# Mutating a nanobody against an HTH cro/C1-type protein

The target is an HTH cro/C1-type domain-containing protein from Alphaproteobacteria.

Target sequence: MKPQFVTTPSGEEMVLLSRADYDTLIDIAAEAEEDAADVAMFDARMADPEGREPLPQPVSEAILKQRVSLLKAIRLWRELGQQEVAAAAEISQGFLSDLENRKRKLTPDIARKLARVLDVPDRWLV

Starting nanobody, numbered sequentially along the chain: QVQLVETGGGLVQPGGSLRLSCTASGFDFSKRMMTWYRQAPGKQRELVAVITMNGGTTNYTDSVRGRFTISRDNTKNMVYLQMNSLKPEDTAVYYCNVGGSGSWGQGTQVTVSS

In silico complex, binder last:
Amino acid sequence: MKPQFVTTPSGEEMVLLSRADYDTLIDIAAEAEEDAADVAMFDARMADPEGREPLPQPVSEAILKQRVSLLKAIRLWRELGQQEVAAAAEISQGFLSDLENRKRKLTPDIARKLARVLDVPDRWLV
Amino acid sequence: QVQLVETGGGLVQPGGSLRLSCTASGFDFSKRMMTWYRQAPGKQRELVAVITMNGGTTNYTDSVRGRFTISRDNTKNMVYLQMNSLKPEDTAVYYCNVGGSGSWGQGTQVTVSS
Repeated sequence: MKPQFVTTPSGEEMVLLSRADYDTLIDIAAEAEEDAADVAMFDARMADPEGREPLPQPVSEAILKQRVSLLKAIRLWRELGQQEVAAAAEISQGFLSDLENRKRKLTPDIARKLARVLDVPDRWLV
Repeated sequence: QVQLVETGGGLVQPGGSLRLSCTASGFDFSKRMMTWYRQAPGKQRELVAVITMNGGTTNYTDSVRGRFTISRDNTKNMVYLQMNSLKPEDTAVYYCNVGGSGSWGQGTQVTVSS
């Protein structure tokens, strides 16, 4: 990306970008909003008085530092492969991969099934 | 250290039955999902059956559904595979595994031939 800066007669600085560079920045911003949704679910759980126990530290670190989805962070913390979890949840491995990579929305019904398979409270995923 | 010991394999005629057992140690068995895999000569190891920690959910690969049953006994740290209506294509070395683990036992040979 090679932006050009221009200053208007009123002193306002503006930026000229190619259409491709603009589209790239918009895509990056949209991905950041999806990550924020996972952080918001984590924060809401932490605000619950009954949920004073934090998520396991490796789960929290994976979400906050490595930006993986909550679902993927839990599976990795349980040391489970996608194939086994998908098989137990009666979904394809590809469908589970799409859920973990946020290419497909995690519905409440699927979230409850996955919570049972991963042996975690439903409230972690619903 | 994770230890997995498979037993119960053998030679059986088509249509016969075998019950495989797996004794597990070195981890908290009651907290982990257990799986059976199999590997025929020259083929990749494939998932056969899976059972969740409390035994409440099981699933199977399509080729064994209705013929094989996975179960577990958390008081004995054992997982089982009941194999009925065996076919020659079931011939393989069978392995149990604690999900996501890189540790494997020796396996137990199942041979189905007339």

All structures and binding effects here are computed predictions, not experimental measurements.

## Step 1: G99L

Q: The binder's G99, in CDR3, only grazes target E79, L80 and E84. Does G99L affect predicted binding?

A: It seems to: predicted binding weakens, and the starting design remains the parent. The variant cannot be placed reliably on the target. Leucine's branched side chain may fit this spot poorly, or the loop may miss glycine's flexibility.

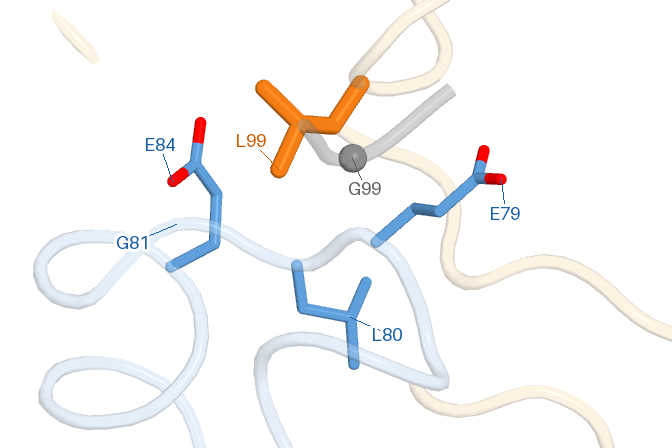
G99L near target E79, L80, G81 and E84, with the old side chain gray, the new one orange and target residues blue. Dashes in these pictures mark polar contacts in a single prediction; a bond that most other predictions lack is treated as absent in the text.

## Step 2: T52F, M53V, G100Y

Q: In the binder's CDR2, T52 brushes target A88 and V117, and M53 rests on target D119. In CDR3, G100 hydrogen-bonds through its backbone to target E84. Would T52F, M53V and G100Y together be predicted to bind more weakly than the parent, or more strongly?

A: More weakly, by prediction, so the parent stays. No dependable pose emerges. Two new aromatic rings could crowd the interface, but none of the mutations can be singled out.

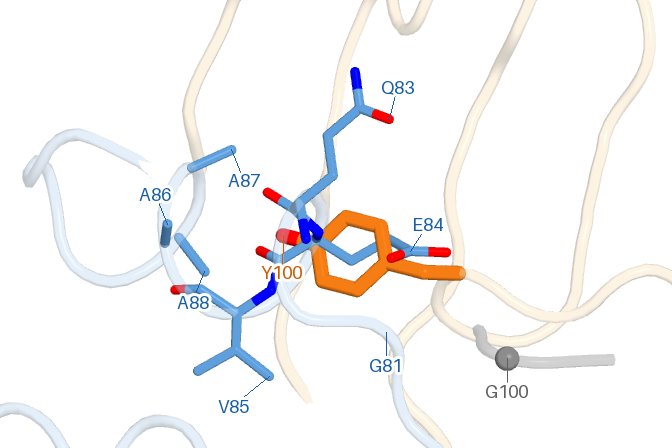
G100Y laid onto the parent's pose, beside target residues G81 and Q83 through A88.

## Step 3: R32H, G100I

Q: The binder's R32, in CDR1, forms a salt bridge with target E79, and its G100 has that backbone bond to target E84. I'm deciding whether to order R32H with G100I. Is it predicted to bind better or worse?

A: Better; predicted binding improves, and this variant becomes the parent. Both polar links disappear, and H32 and I100 only skim target E79. Elsewhere, binder M33 gains packing against target V85 and binder T52 against target V117, while binder L47 loses its packing on target Q83. A shift toward nonpolar contact may outweigh the lost bonds, though neither mutation can take the credit alone.

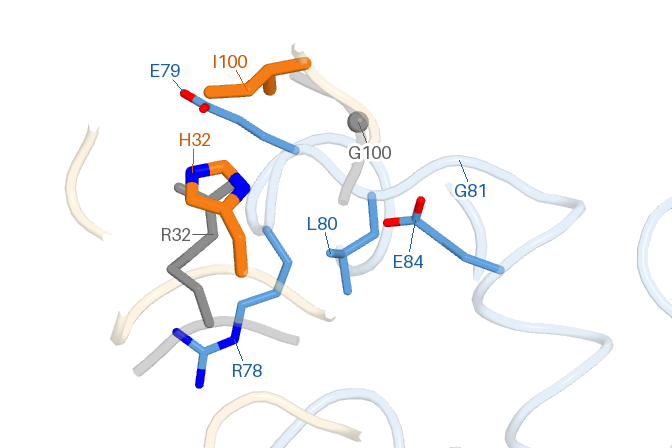
G100I and R32H beside target R78, E79, L80, G81 and E84.

## Step 4: M33E, V50L

Q: The binder's M33, in CDR1, nestles against target L80, E84, V85 and V117. Its V50, in CDR2, covers target A87 and A88. Do M33E and V50L improve predicted binding?

A: No, they make it far worse, and both are dropped. The modelled complex becomes uncertain. Glutamate would bring a negative charge into a largely greasy patch beside target E84, and leucine may be too long for the space over the alanines.

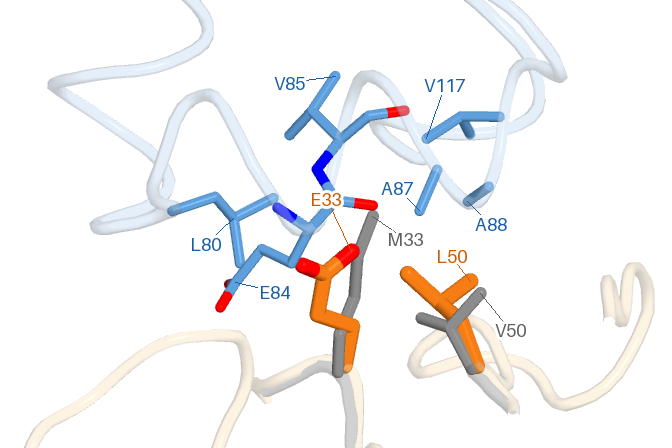
M33E and V50L laid onto the parent's pose, near target L80, E84, V85, A87, A88 and V117.

## Step 5: V50M, N59H

Q: The binder's V50 lies on target A87 and A88. Its N59, also in CDR2, touches A87 and hydrogen-bonds to that residue's backbone. True or false: V50M with N59H would cost some predicted binding.

A: True, much of the predicted binding is lost, and the parent stands. The variant finds no trustworthy position. Alanines let a partner come close to a helix, so larger side chains may push the binder away or spoil the backbone bond.

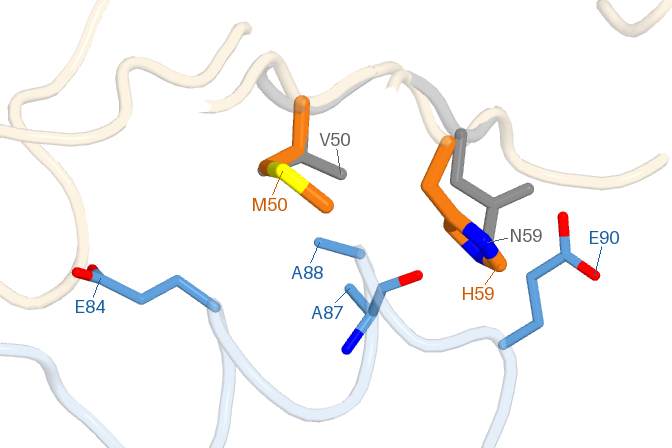
V50M and N59H laid onto the parent's pose, near target E84, A87, A88 and E90.

## Step 6: T35Q, T57I, N59F

Q: The binder's T35, in CDR1, lightly touches target E84. Its T57, in CDR2, grazes target A88, R116 and V117, and its N59 bonds to target A87. Tell me whether T35Q, T57I and N59F affect predicted binding.

A: They seem to: predicted binding weakens sharply, and the set is discarded. There is no reliable pose to inspect. Phenylalanine cannot make asparagine's side-chain hydrogen bond, which is one plausible cause, but the three effects are not separated.

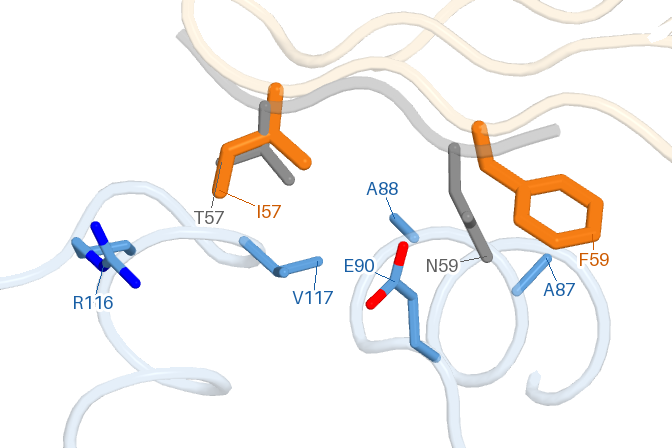
N59F and T57I near target A87, A88, E90, R116 and V117.

## Step 7: M33F, T35K, V50Y

Q: The binder's M33 fills the patch around target L80 and V85, its T35 skims target E84, and its V50 meets target A87 and A88. Would M33F, T35K and V50Y give weaker or stronger predicted binding?

A: Much weaker, most likely, so the parent is unchanged. The binder's placement is unresolved. All three side chains grow, and together they may overfill the face that lies against the target helix.

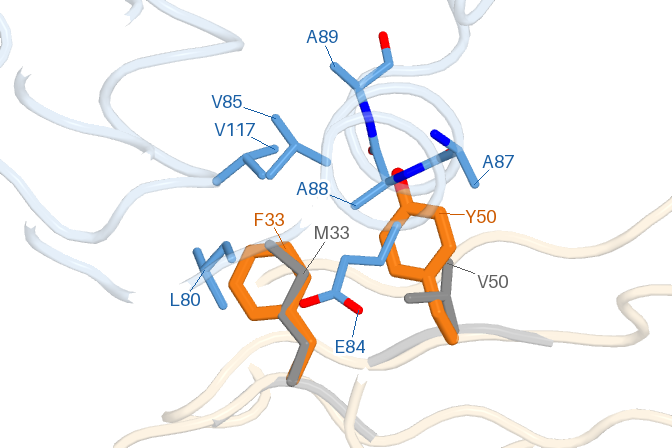
M33F and V50Y laid onto the parent's pose, near target L80, E84, V85, A87, A88 and V117.

## Step 8: H32N, N59T

Q: The binder's H32 just reaches target E79, while its N59 bonds to the backbone of target A87. If I'm considering H32N with N59T, should I expect better or worse binding?

A: Far worse; predicted binding drops, and neither is kept. No clear pose forms. Threonine is polar but may be too short to reach the backbone as asparagine does. The share owed to H32N is unknown here.

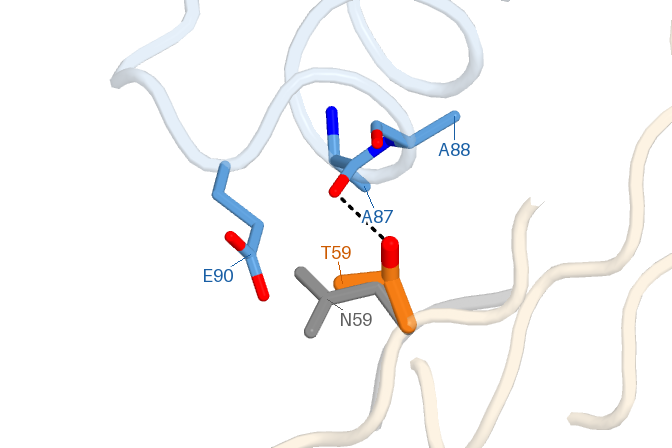
N59T near target A87, A88 and E90.

## Step 9: T35K, N54G

Q: The binder's T35 has slight contact with target E84, as its CDR2 residue N54 does with target D119. Do T35K and N54G improve predicted binding?

A: No, they make it much worse, and the parent stays. The model cannot settle on a complex. Lysine could in principle pair with target E84, but it may not fit where a threonine sits, and glycine could loosen CDR2.

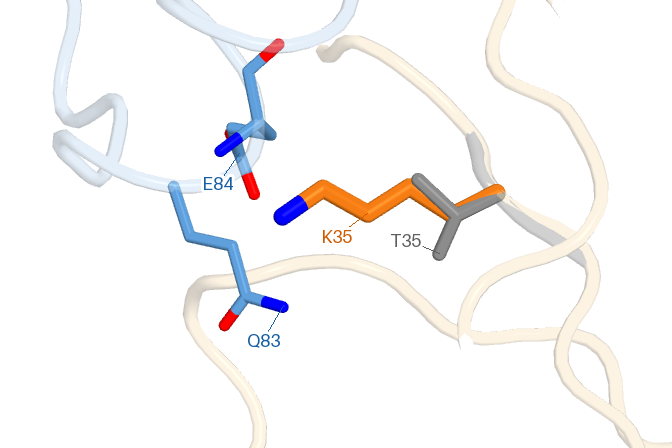
T35K laid onto the parent's pose, near target Q83 and E84.

## Step 10: M53V, N54I

Q: The binder's M53 leans on target L118 and D119, and its N54 brushes D119. True or false: M53V with N54I would cost predicted binding.

A: True, the predicted loss is large, so the pair is set aside. The pose is again doubtful. Valine lacks methionine's reach, and two residues that branch close to the backbone may strain the CDR2 turn.

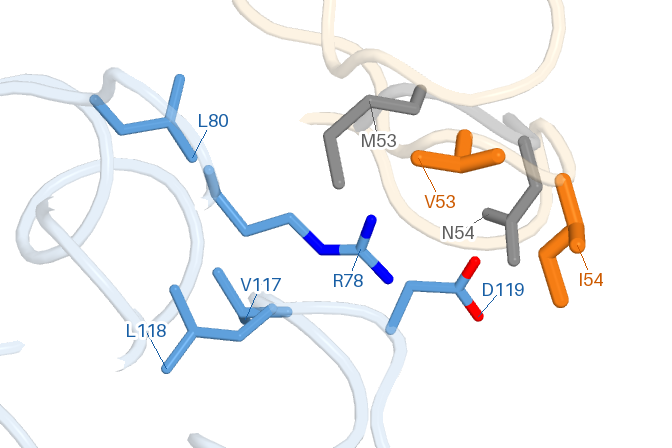
M53V and N54I near target R78, L80, V117, L118 and D119.

## Step 11: K31D

Q: The binder's K31, in CDR1, makes only glancing contact with target R78. Does K31D affect predicted binding?

A: It seems to: predicted binding falls steeply, and the parent keeps K31. The variant has no credible pose, and so light a contact does not explain the loss. Aspartate might suit target R78, but could be repelled by the acidic E79 and D119 on the same surface.

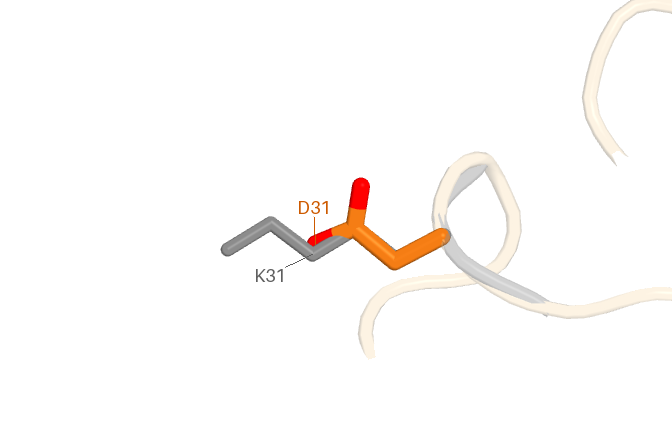
K31D laid onto the parent's pose, with no target residue close enough to be drawn.

## Step 12: G99Y

Q: In the current parent, the binder's G99 only skims target E84. Would G99Y be predicted to bind more weakly or more strongly?

A: Much more strongly, by prediction, and it becomes the parent. Y99 lies against target E79, L80 and G81, and the binder's framework Y37 gains packing and a hydrogen bond with target Q83. A flat ring probably suits this loop, where G81 leaves the backbone exposed. Leucine fared worse here in step 1, which suggests that shape matters, although that parent also differed at positions 32 and 100.

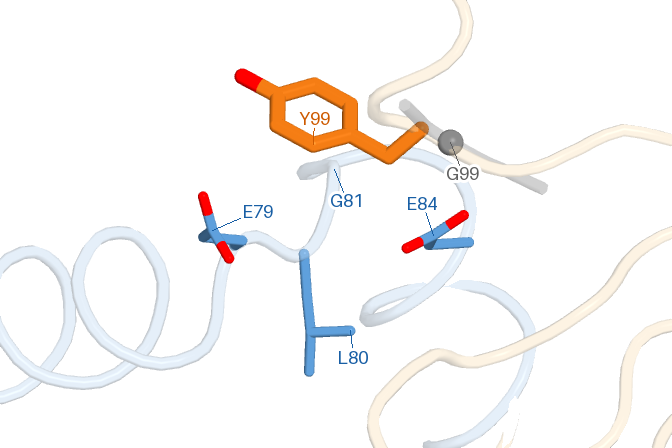
G99Y beside target E79, L80, G81 and E84.

## Step 13: M33L, Y99G

Q: The binder's M33 sits against target L80, E84, V85 and V117, and its Y99 covers target E79 through G81. I'm weighing M33L with Y99G. Is its predicted binding better or worse?

A: Far worse; predicted binding drops, and the parent stands. The complex cannot be modelled with confidence. Removing the ring undoes step 12 and could account for the loss, so this says little about leucine at 33.

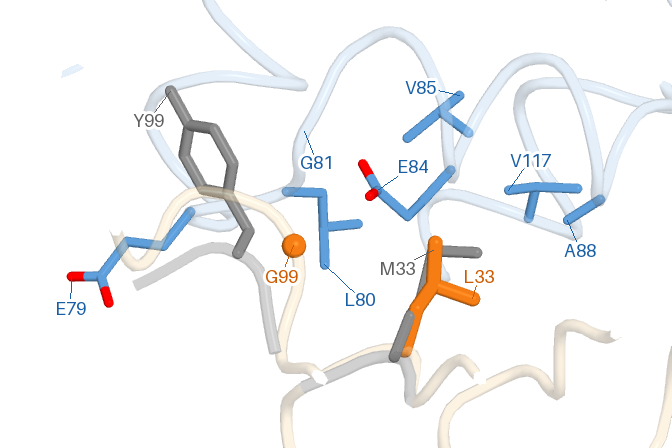
M33L and Y99G near target E79, L80, G81, E84, V85 and V117.

## Step 14: V98T

Q: The binder's V98, in CDR3, has no lasting contact with the target. Does V98T improve predicted binding?

A: No, it makes it worse, and V98 stays. T98 faintly touches target E84, which hardly explains the drop. Swapping a methyl group for a hydroxyl may disturb the packing that supports CDR3.

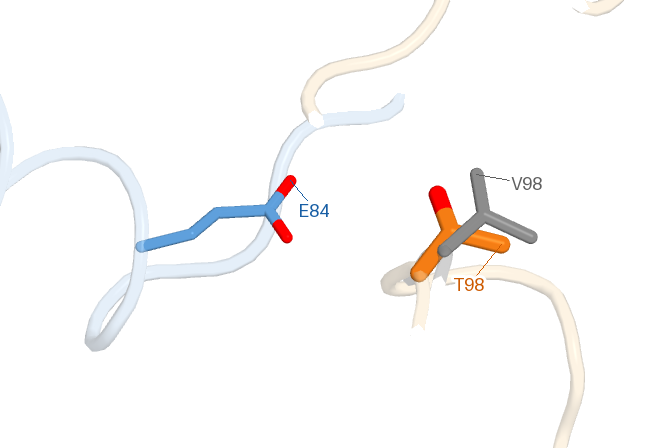
V98T near target E84.

## Step 15: D28T, T52V, T57I

Q: The binder's D28, in CDR1, makes no steady target contact. Its T52 rests on target V117, and its T57 brushes target A88 and R116. True or false: D28T, T52V and T57I would cost predicted binding.

A: False; the variant gains predicted binding and becomes the parent. T28 still has no steady contact, V52 stays on target V117, and I57 fits against target A88, R116 and V117. Replacing two threonines with nonpolar residues plausibly suits this patch, though no mutation is isolated. T57I also appeared in step 6, so its companions may have caused that loss.

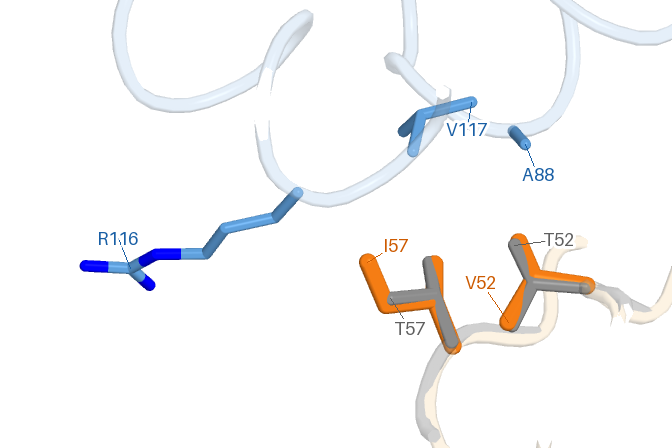
T57I and T52V beside target A88, R116 and V117.

## Step 16: V52W

Q: The binder's V52 sits against target V117. Tell me whether V52W affects predicted binding.

A: It seems to: predicted binding weakens greatly, so V52 is retained. No convincing pose remains. Tryptophan is probably too big for a site that accepts threonine or valine, in line with the loss when phenylalanine was among step 2's mutations.

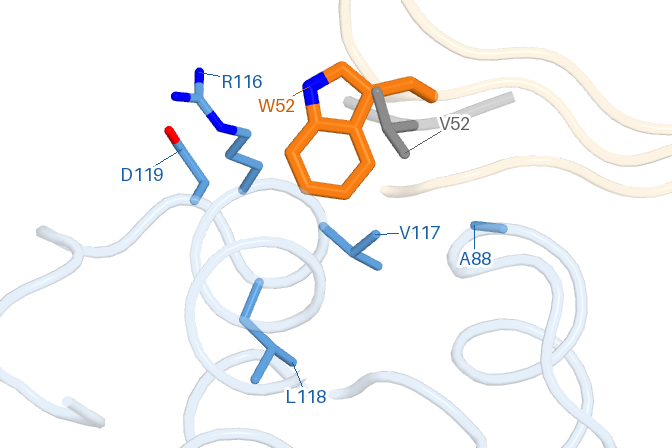
V52W near target A88, R116, V117, L118 and D119.

## Step 17: K31R, T35V, I57L

Q: The binder's K31 grazes target R78 and L80, its T35 grazes target E84, and its I57 lies on target A88, R116 and V117. Would K31R, T35V and I57L give weaker or stronger predicted binding?

A: Much weaker, most likely, and the parent stays. R31 has no steady contact, V35 presses on target E84, and L57 trades target A88 for K113 while keeping R116 and V117. Binder Y37 loses its packing against target Q83. That loss, or a nonpolar valine against a charged glutamate, could contribute, but the causes remain entangled.

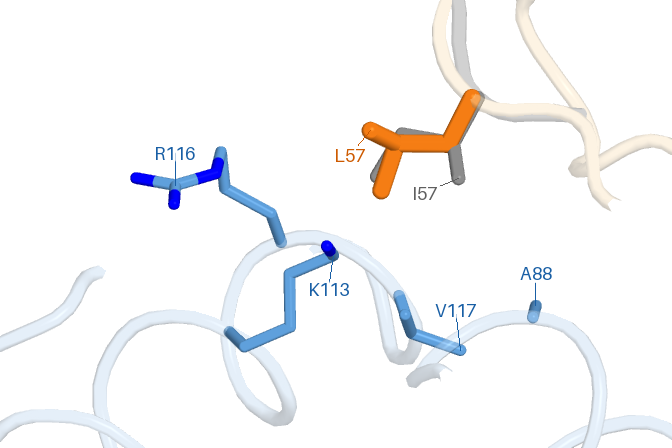
I57L beside target A88, K113, R116 and V117.

## Step 18: V50W, I57W, Y99H

Q: The binder's V50 meets target E84, A87 and A88, its I57 meets target A88, R116 and V117, and its Y99 covers target E79 through G81. Before ordering V50W, I57W and Y99H together, should I expect better or worse binding?

A: Far worse; predicted binding drops, and none is carried forward. The binder's position becomes uncertain. Two tryptophans may collide with the target around A88, while histidine offers the target loop a smaller, more polar ring.

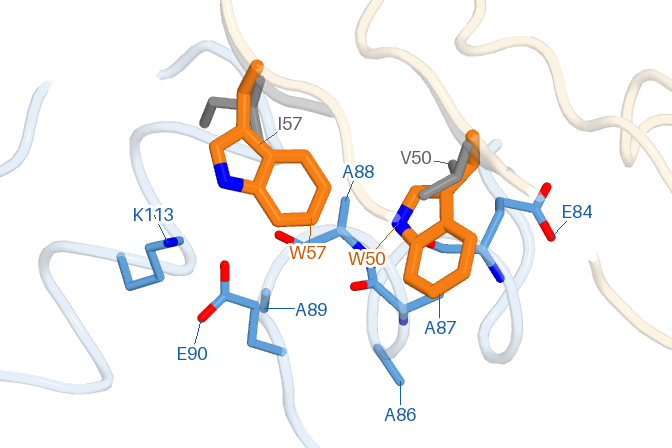
I57W and V50W laid onto the parent's pose, near target E84, A87, A88, E90 and K113.

## Step 19: H32N

Q: The binder's H32 lightly touches target R78, E79 and L80. Does H32N improve predicted binding?

A: No, it makes it worse, and H32 stays. N32 brushes only target E79, while binder Y99 gains contact with target E84. Histidine's ring may cover this edge better or help position Y99. H32N may therefore have contributed to the loss in step 8.

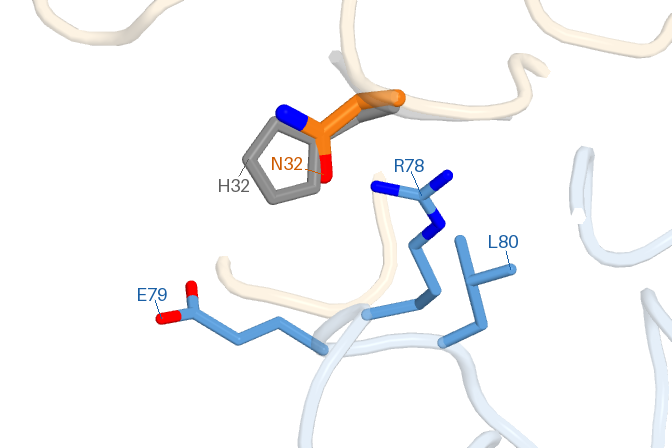
H32N beside target R78, E79 and L80.

## The resulting design

The best design is the one from step 15, carrying D28T, R32H, T52V, T57I, G99Y and G100I. It is predicted to bind far better than the start, with a confidently modelled interface.

Final sequence: QVQLVETGGGLVQPGGSLRLSCTASGFTFSKHMMTWYRQAPGKQRELVAVIVMNGGITNYTDSVRGRFTISRDNTKNMVYLQMNSLKPEDTAVYYCNVYISGSWGQGTQVTVSS

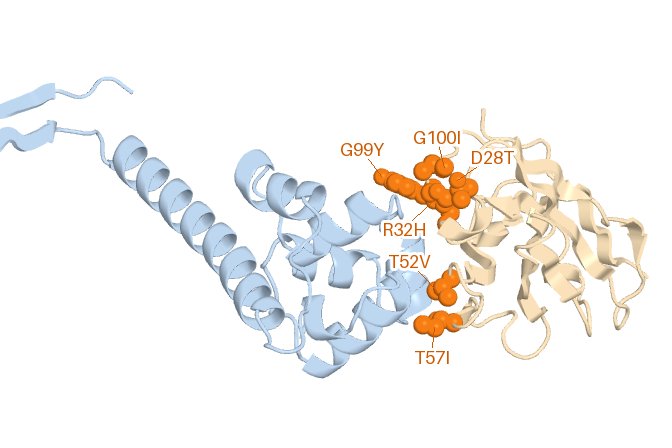
The final complex, with the target pale blue, the binder pale orange and side chains that differ from the start as orange spheres.

## What this target wants from a binder

The predictions favor a flat aromatic side chain over the target's E79–G81 loop. Tyrosine at binder position 99 is the clearest single gain, flanked by I100 on target E79 and by H32, which is preferred to asparagine.

They also favor closely fitted nonpolar residues. Binder M33 covers target L80, E84, V85 and V117, with M53 also on L80. Binder L47 and V50 lie over target A87, and V52 and I57 meet target V117. Hydrogen bonds run from binder Y37 to target Q83 and from binder N59 to the backbone of target A87, whereas the original salt bridge to E79 appears dispensable.

The predictions argue against tryptophan at binder position 52, aspartate at 31, threonine at 98 and leucine at 99, each tried alone. Enlarging V50 or replacing M33, T35, M53 or N59 also accompanied predicted losses every time, but only in combinations, so those warnings are less certain.